# Fitting an antibody to a histidine phosphatase

How can one antibody surface accommodate aromatic rings, opposite charges and exposed backbone at once? That is the problem posed by this site on a Hyphomicrobiales protein of the histidine phosphatase superfamily (Branch 1).

Target: MDRPAMASVFRMRHAPATVSGVRSTGQGQADPVIRVHSLGEAIRFVANAYPNYDIGTVAIDCGDPSIPRLGSLEVRALWREYGERLTQE

Starting antibody Fv: VH: QVQLVQSGAEVKKPGASVKVSCRASGYTSTYYRISWVRQAPGQGLEWMGWIYPNVGYADYSQKLQGRVTMTTDTSTNTVYMELRTLQSDDTAVYYCAREPDPLSYSPSERNITVWGQGTTVTVSS VL: DVVMTQSPLSLPVTLGQPASISCRSSQSLLYNDGDTYLNWFQQGPGQSPRRLIYKASNRASGVPDRFSGSGSGTDFTLKISRVEAEDVGVYYCMQGLQLPFTFGGGTKVEIK

Structure prediction before any mutation:
């Protein structure tokens, strides 16, 4: 994920987002769609979901067309670059 | 100095519901995960589920599926556990526990493990 | 669910002597990040549980160094190098890899 794309996500960190494709490692788990008030909090949640959740098919979607759909690799890159700043003012 | 303070003891009849609160106070205002664990008299520990307060997502032990709901009030740093359709074998001490946050930049947040004082729930006819 | 089996169920100990508690999981607790998700908890009489050990061998903050955890895969041990009076209580292992989290049945440590 290049720096201009990451900067765009960072600017939108307070926008609402949805998380999908998070699966509990236990039997019979649902595959919920989680509505999150903050894109930054969504990224933190996914970055911290392993080992208890399988995030291989995770997607974070934001309503802004300039923000790509974020998978596990993008989430790890964003968390490495910005860390807790994603969840701060 | 972080504390989890739980609501007081409850006595309930079979079929009722109970809602236990767990309020964080002290150093941090940011929650990671809060687990709920119960212990029947003279028995071991049973994990009930957890909640991520900042995203409002909860996941429950399959055994309790459909009877438990965990919610959060971030304005008061409080999480709630509601257990419905109580039976006598739900008699237990209920604990909330803060999970360590492995991704926090603060060393104290990465290693913090805090349990509430416990809430005794007695279900009897 | 991952089944956690502890032994012994009761462990009478002499003050100042070592003690050892065994825990076995029905599945490996080693994850592909290289970490092993096994925890040990201590619950004193009338008290809330507290974490002693996380990721099999790391002491939690404020835990005395007489406590040590070891093992990997499915077999784990908690050791107390010199038992003190405040060490009485029930010790639980817990796997933290798969939901639901599951505890061992507990080991009651008491002074002879």
């Amino acid at each position: 994920m290049d720096r201009p794309a990451m900067a765009s996500v960072f600017r939108m960190r307070h926008a609402p987002a949805t998380v999908s494709g998070v699966r509990s490692t236990g039997q019979g788990q649902a595959d919920p769609v989680i509505r999150v008030h903050s894109l930054g909090e969504a990224i933190r949640f996914v970055a911290n979901a392993y080992p208890n959740y399988d995030i291989g098919t995770v997607a974070i979607d934001c309503g802004d067309p300039s923000i790509p759909r974020l998978g596990s690799l993008e989430v790890r890159a964003l968390w490495r670059e910005y860390g807790e700043r994603l969840t701060q003012e | 100095q972080v504390q989890l303070v739980q609501s007081g003891a409850e006595v309930k009849k079979p079929g009722a519901s109970v809602k236990v609160s767990c309020r964080a106070s002290g150093y941090t205002s940011t929650y990671y995960r809060i687990s709920w664990v119960r212990q029947a008299p003279g028995q071991g520990l049973e994990w009930m589920g957890w909640i991520y307060p900042n995203v409002g997502y909860a996941d429950y032990s399959q055994k309790l599926q459909g009877r438990v709901t965990m919610t959060t009030d971030t304005s008061t740093n409080t999480v709630y556990m509601e257990l419905r359709t109580l039976q006598s074998d739900d008699t237990a001490v209920y604990y909330c526990a803060r999970e360590p946050d492995p991704l926090s930049y603060s060393p104290s947040e990465r290693n913090i493990t805090v349990w509430g004082q416990g809430t005794t729930v007695t279900v009897s006819s | 669910d991952v089944v956690m089996t502890q032994s012994p169920l009761s462990l009478p100990v002499t003050l100042g002597q070592p003690a050892s508690i065994s825990c076995r999981s029905s599945q490996s607790l080693l994850y592909n990040d290289g970490d092993t998700y096994l925890n040990w908890f201590q619950q004193g009489p009338g008290q809330s549980p507290r974490r002693l050990i996380y990721k099999a061998s790391n002491r939690a903050s404020g835990v005395p160094d007489r406590f040590s955890g070891s093992g990997s895969g499915t077999d784990f041990t908690l050791k107390i190098s010199r038992v003190e009076a405040e060490d009485v209580g029930v010790y639980y292992c817990m796997q933290g890899l798969q939901l639901p989290f599951t505890f061992g049945g507990g080991t009651k440590v008491e002074i002879k």

Every structure and binding verdict here comes from calculation, not experiment. H: and L: mark the antibody's heavy and light chains, each numbered sequentially; unprefixed residues belong to the target. Each mutant is built on, and compared with, the running best.

## Mutant 1

Q: What follows from changing H:asparagine 54 to arginine, H:aspartate 59 to tyrosine, L:aspartate 33 to methionine and L:phenylalanine 101 to asparagine?

A: Computed binding goes down sharply. Originally, CDR-H2's H:Asn54 touches Glu41 and H:Asp59 hydrogen-bonds to Tyr53, while L:Asp33 (CDR-L1) meets Tyr50 and L:Phe101 (CDR-L3) meets Asn52. The mutant cannot be placed reliably, and no single edit can be blamed.

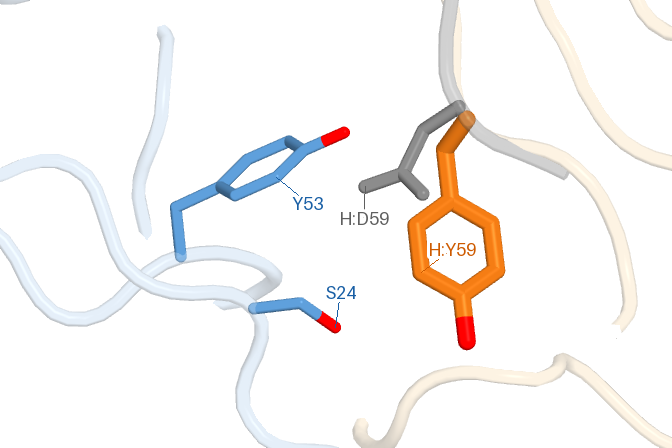
H:aspartate 59 to tyrosine, overlaid on the earlier pose, with the old side chain gray, the new orange, and target Ser24 and Tyr53 blue. Only one of the repeated predictions is pictured each time, with dashes for its possible hydrogen bonds; the discussion ignores those that don't recur across predictions.

## Mutant 2

Q: What about H:tyrosine 52 to glycine, in CDR-H2?

A: It is predicted to bind far more weakly. The ring lies against Phe45 and Tyr53, whereas glycine makes no lasting contact. Neighboring contacts with Val36 and Glu41 also vanish, suggesting that the ring supports the surrounding loop.

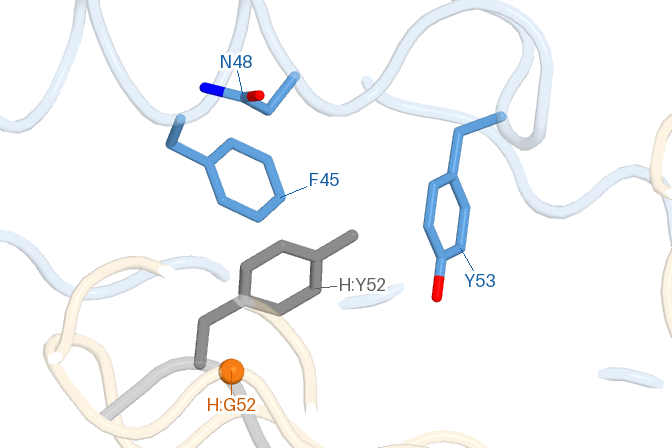
H:tyrosine 52 to glycine, with Phe45, Asn48 and Tyr53.

## Mutant 3

Q: And H:tyrosine 57 to phenylalanine, in the same loop?

A: Computed binding is about level, so the start remains the running best. Either ring rests against Pro32, Ile34, Phe45 and Tyr53, so the hydroxyl appears dispensable on this largely nonpolar patch.

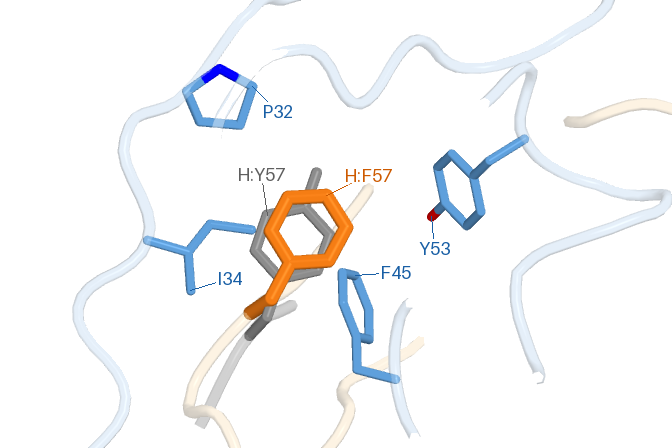
H:tyrosine 57 to phenylalanine, with Pro32, Ile34, Phe45 and Tyr53.

## Mutant 4

Q: How does H:tyrosine 105 to proline fare in CDR-H3?

A: The calculation favors it, and it becomes the running best. Both residues touch Glu84, and H:Asp101 gains a hydrogen bond to Asn48. The benefit may come from an adjusted loop shape, with no need for an aromatic ring here.

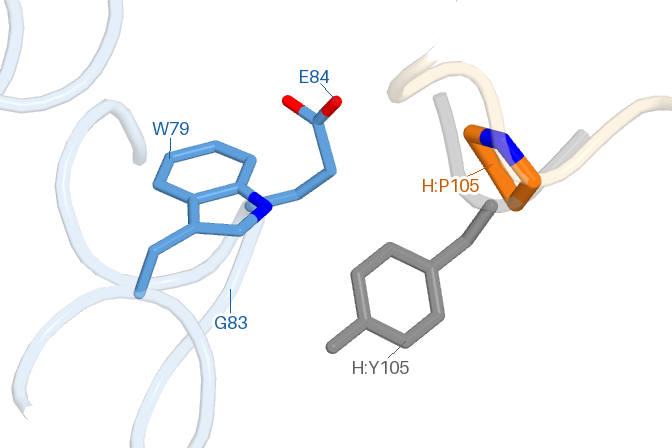
H:tyrosine 105 to proline, with Trp79, Gly83 and Glu84.

## Mutant 5

Q: What comes of H:tyrosine 52 to methionine, H:tyrosine 57 to isoleucine, H:aspartate 59 to leucine and H:aspartate 101 to glutamate?

A: The combination is strongly disfavored by the calculation. It removes two CDR-H2 rings from Phe45 and a hydrogen-bond partner from Tyr53, and lengthens Arg44's CDR-H3 partner. Lost aromatic packing is a plausible cause, but there is no trustworthy model of the new contacts.

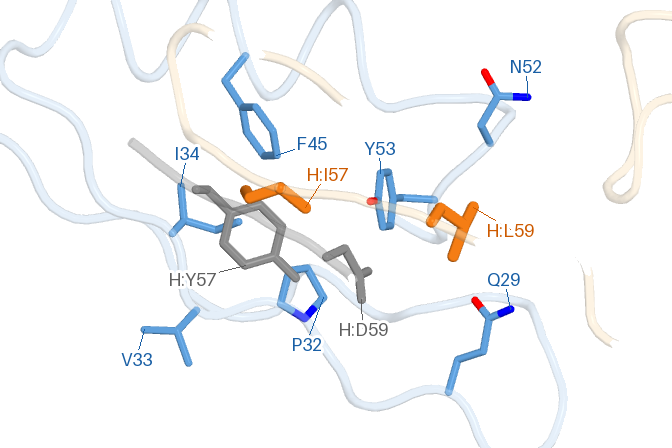
H:tyrosine 57 to isoleucine and H:aspartate 59 to leucine, with Gln29, Pro32, Ile34, Phe45 and Tyr53.

## Mutant 6

Q: With H:Pro105 present, what does H:tyrosine 57 to phenylalanine do?

A: Predicted binding hardly moves, and the edit is not kept. The ring retains its partners. H:Asp59 gains a hydrogen bond to the Gln29 backbone while contacts with Gln27 disappear, perhaps an even trade.

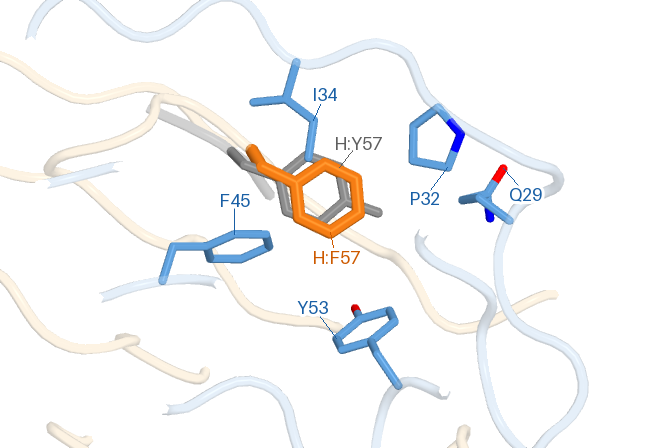
H:tyrosine 57 to phenylalanine, with Gln29, Pro32, Ile34, Phe45 and Tyr53.

## Mutant 7

Q: What if H:tyrosine 57 to phenylalanine accompanies the CDR-H3 edits H:aspartate 101 to glutamate, H:leucine 103 to aspartate and H:proline 105 to serine?

A: This mutant is predicted to bind more tightly, and all four edits enter the running best. H:Phe57 keeps its packing, and H:Glu101 preserves the Arg44 salt bridge, though near the like-charged Glu84. H:Asp103 only grazes Tyr50, where leucine had reached Ala47, Asn48 and Trp79, and H:Ser105 leaves Glu84.

Elsewhere, H:Pro102 gains Tyr50, and H:Asp59 gains Gly28 and Gln29. The edited residues' own contacts do not explain the improvement, which may be indirect.

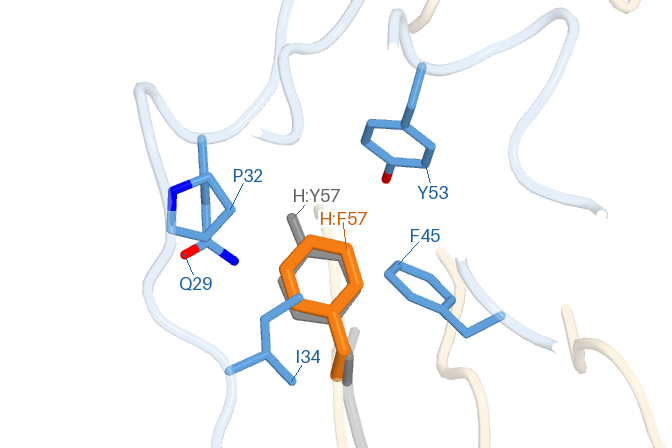
H:tyrosine 57 to phenylalanine, among Gln29, Pro32, Ile34, Phe45 and Tyr53.

## Mutant 8

Q: In CDR-L1, what is the effect of L:tyrosine 37 to tryptophan?

A: The calculation has no clear preference, so tyrosine stays. The larger ring keeps Pro51 and reaches Tyr50, showing that extra contact need not raise predicted affinity.

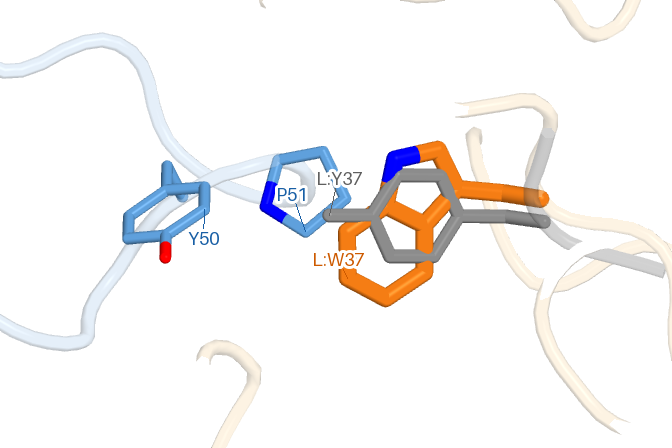
L:tyrosine 37 to tryptophan, with Tyr50 and Pro51.

## Mutant 9

Q: How about H:threonine 30 to tyrosine, H:proline 102 to alanine, L:tyrosine 37 to valine and L:glycine 96 to proline?

A: The result is far inferior by the score. H:30, in CDR-H1, has no stable contact either way. H:Ala102 gives up Asn48 and Tyr50, L:Val37 gives up Pro51, and L:Pro96, in CDR-L3, loses the backbone hydrogen bond to Asn52. The antibody shifts, possibly because several neighboring supports go together.

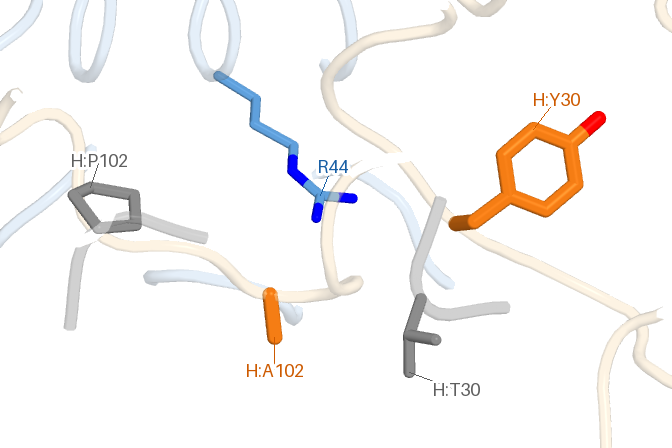
H:proline 102 to alanine and H:threonine 30 to tyrosine, with Arg44 and the old binder overlaid on the new pose.

## Mutant 10

Q: What does L:leucine 99 to phenylalanine do in CDR-L3?

A: Computed binding is essentially unchanged, and leucine stays. The backbone hydrogen bond with Gln27 persists, and the ring adds packing against Gln27 and Gly28. Lost packing elsewhere, on Val36 and Glu84, may offset this.

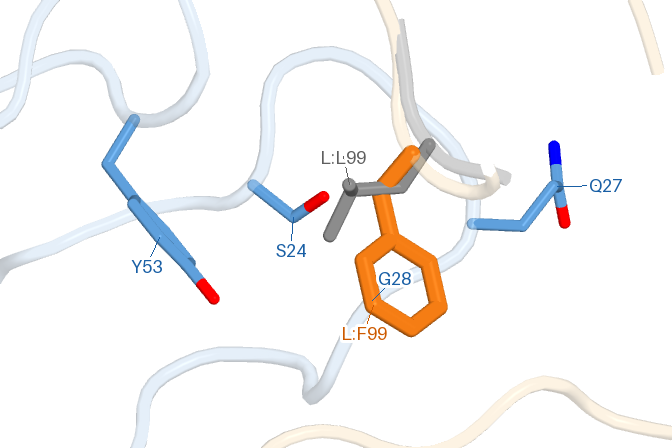
L:leucine 99 to phenylalanine, with Ser24, Gln27, Gly28 and Tyr53.

## Mutant 11

Q: Where do H:threonine 30 to valine, H:tyrosine 31 to tryptophan, H:asparagine 54 to glutamine and L:leucine 97 to glycine lead?

A: Computed binding goes down. In CDR-H1, H:Val30 remains unengaged and H:Trp31 loses a backbone hydrogen bond to Arg44. H:Gln54 still touches Glu41. In CDR-L3, L:Gly97 keeps its backbone bond to Asn52 but has no side chain to cover Pro51. Either loss could contribute, as could reduced packing by H:Tyr52 and H:Val55.

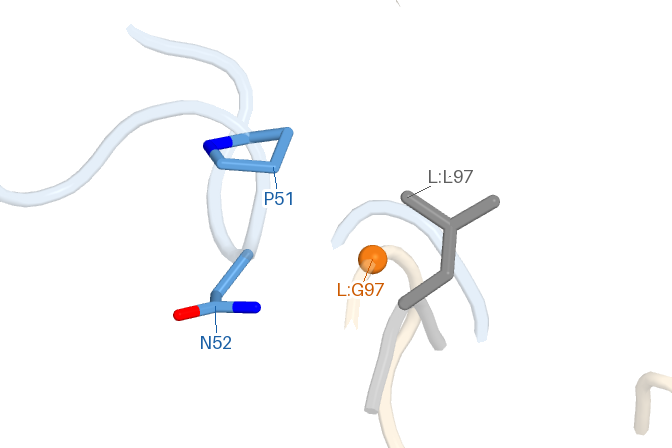
L:leucine 97 to glycine, with Pro51 and Asn52.

## Mutant 12

Q: And L:leucine 97 to phenylalanine alone?

A: It is predicted to bind about equally well and is not carried forward. Both residues cover Pro51 and bond to Asn52 through their backbone, so either hydrophobic side chain seems sufficient.

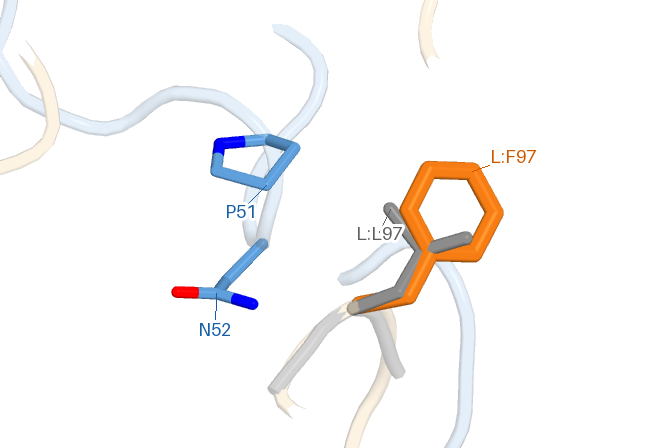
L:leucine 97 to phenylalanine, with Pro51 and Asn52.

## Mutant 13

Q: What happens with L:leucine 99 to glycine?

A: The calculation disfavors it. The backbone hydrogen bond with Gln27 disappears, leaving only a faint contact with Asn52. Since phenylalanine alone preserves that bond, a substantial side chain may help hold the backbone in position.

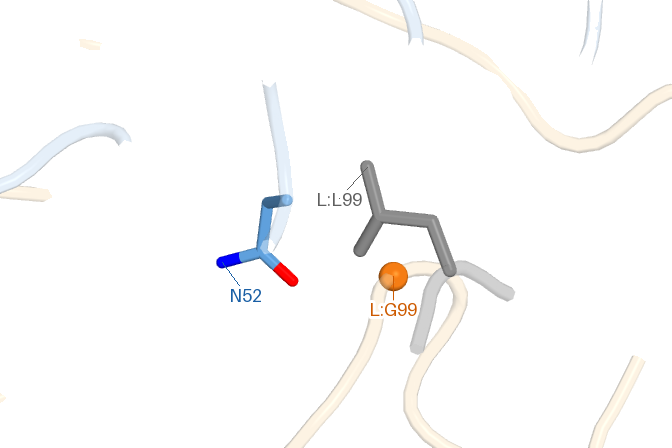
L:leucine 99 to glycine, with Asn52 and the old binder overlaid on the new pose.

## Mutant 14

Q: What results from H:tyrosine 52 to phenylalanine, H:phenylalanine 57 to lysine, L:tyrosine 31 to aspartate and L:leucine 99 to phenylalanine?

A: This mutant is predicted to bind much worse. H:Phe52 retains Phe45 and Tyr53, and L:Asp31 (CDR-L1) retains Tyr50 and Pro51, while L:Phe99 trades Gln27 for Asn52 and Tyr53. H:Lys57 loses Pro32 but gains a hydrogen bond to Ser24 and a salt bridge with the target's Asp31. Placing charges against nonpolar surfaces may cost more than those bonds return, although the cause is not isolated.

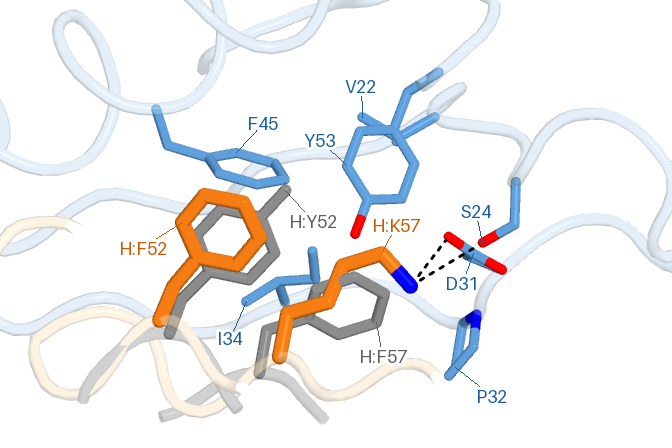
H:phenylalanine 57 to lysine and H:tyrosine 52 to phenylalanine, with Ser24, Asp31, Ile34, Phe45 and Tyr53.

## Mutant 15

Q: In CDR-H2, how does H:valine 55 to alanine fare?

A: Computed binding falls steeply. Valine touches Val36, Glu41 and Phe45; alanine keeps only Phe45 and adds a backbone bond with Arg35. The pose moves and H:Arg33 loses its hydrogen bond to Asn52, suggesting that valine's branches help seat the antibody.

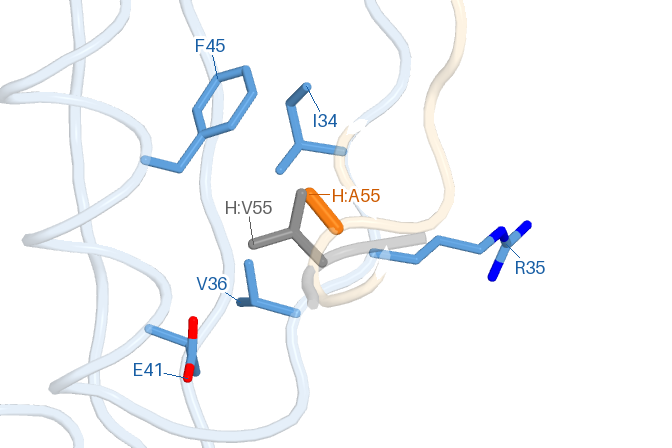
H:valine 55 to alanine, with Ile34, Arg35, Val36, Glu41 and Phe45.

## Mutant 16

Q: What about L:glutamine 98 to arginine, in CDR-L3?

A: It roughly ties by the score, so glutamine stays. Glutamine skims Thr25, Gly26 and Asn52, whereas arginine rests against Thr25 and hydrogen-bonds to its backbone. That bond may simply replace one with water.

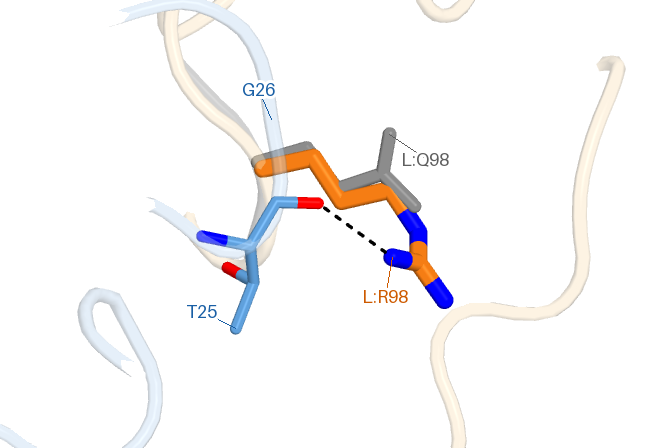
L:glutamine 98 to arginine, with Thr25 and Gly26.

## What this target wants

Mutant 7 is the overall best, with a confidently modelled interface and better predicted binding than the start. Its net edits are H:tyrosine 57 to phenylalanine, H:aspartate 101 to glutamate, H:leucine 103 to aspartate and H:tyrosine 105 to serine.

Final design: VH: QVQLVQSGAEVKKPGASVKVSCRASGYTSTYYRISWVRQAPGQGLEWMGWIYPNVGFADYSQKLQGRVTMTTDTSTNTVYMELRTLQSDDTAVYYCAREPEPDSSSPSERNITVWGQGTTVTVSS VL: DVVMTQSPLSLPVTLGQPASISCRSSQSLLYNDGDTYLNWFQQGPGQSPRRLIYKASNRASGVPDRFSGSGSGTDFTLKISRVEAEDVGVYYCMQGLQLPFTFGGGTKVEIK

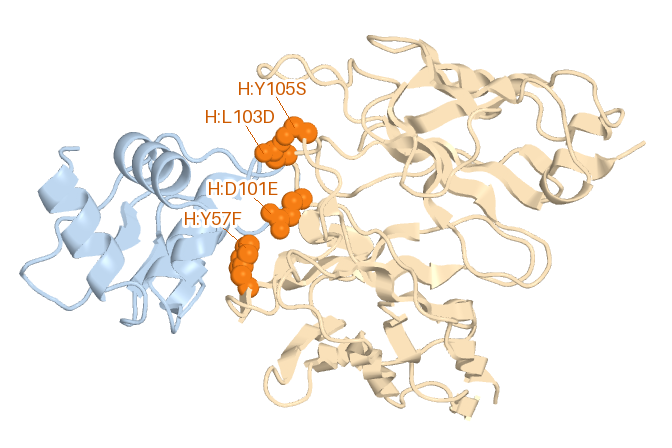
The final complex, with the target pale blue, the binder pale orange and side chains differing from the start as orange spheres.

The predictions favor nonpolar CDR-H2 packing around Phe45 and Tyr53: a ring at H:52, valine at H:55, and tyrosine or phenylalanine at H:57. Leucine or phenylalanine suits L:97 over Pro51 and L:99 beside Gln27. The favored design also keeps an acid at H:101 facing Arg44, and hydrogen bonds to Asn52 from H:Arg33 and the CDR-L3 backbone, though no single edit isolates their value. Both improvements involve edits to CDR-H3.

The calculations argue against trimming H:52 or L:99 to glycine, or H:55 to alanine. Less certainly, since the edits come in groups, they discourage charges at H:57 and L:31, and proline at L:96.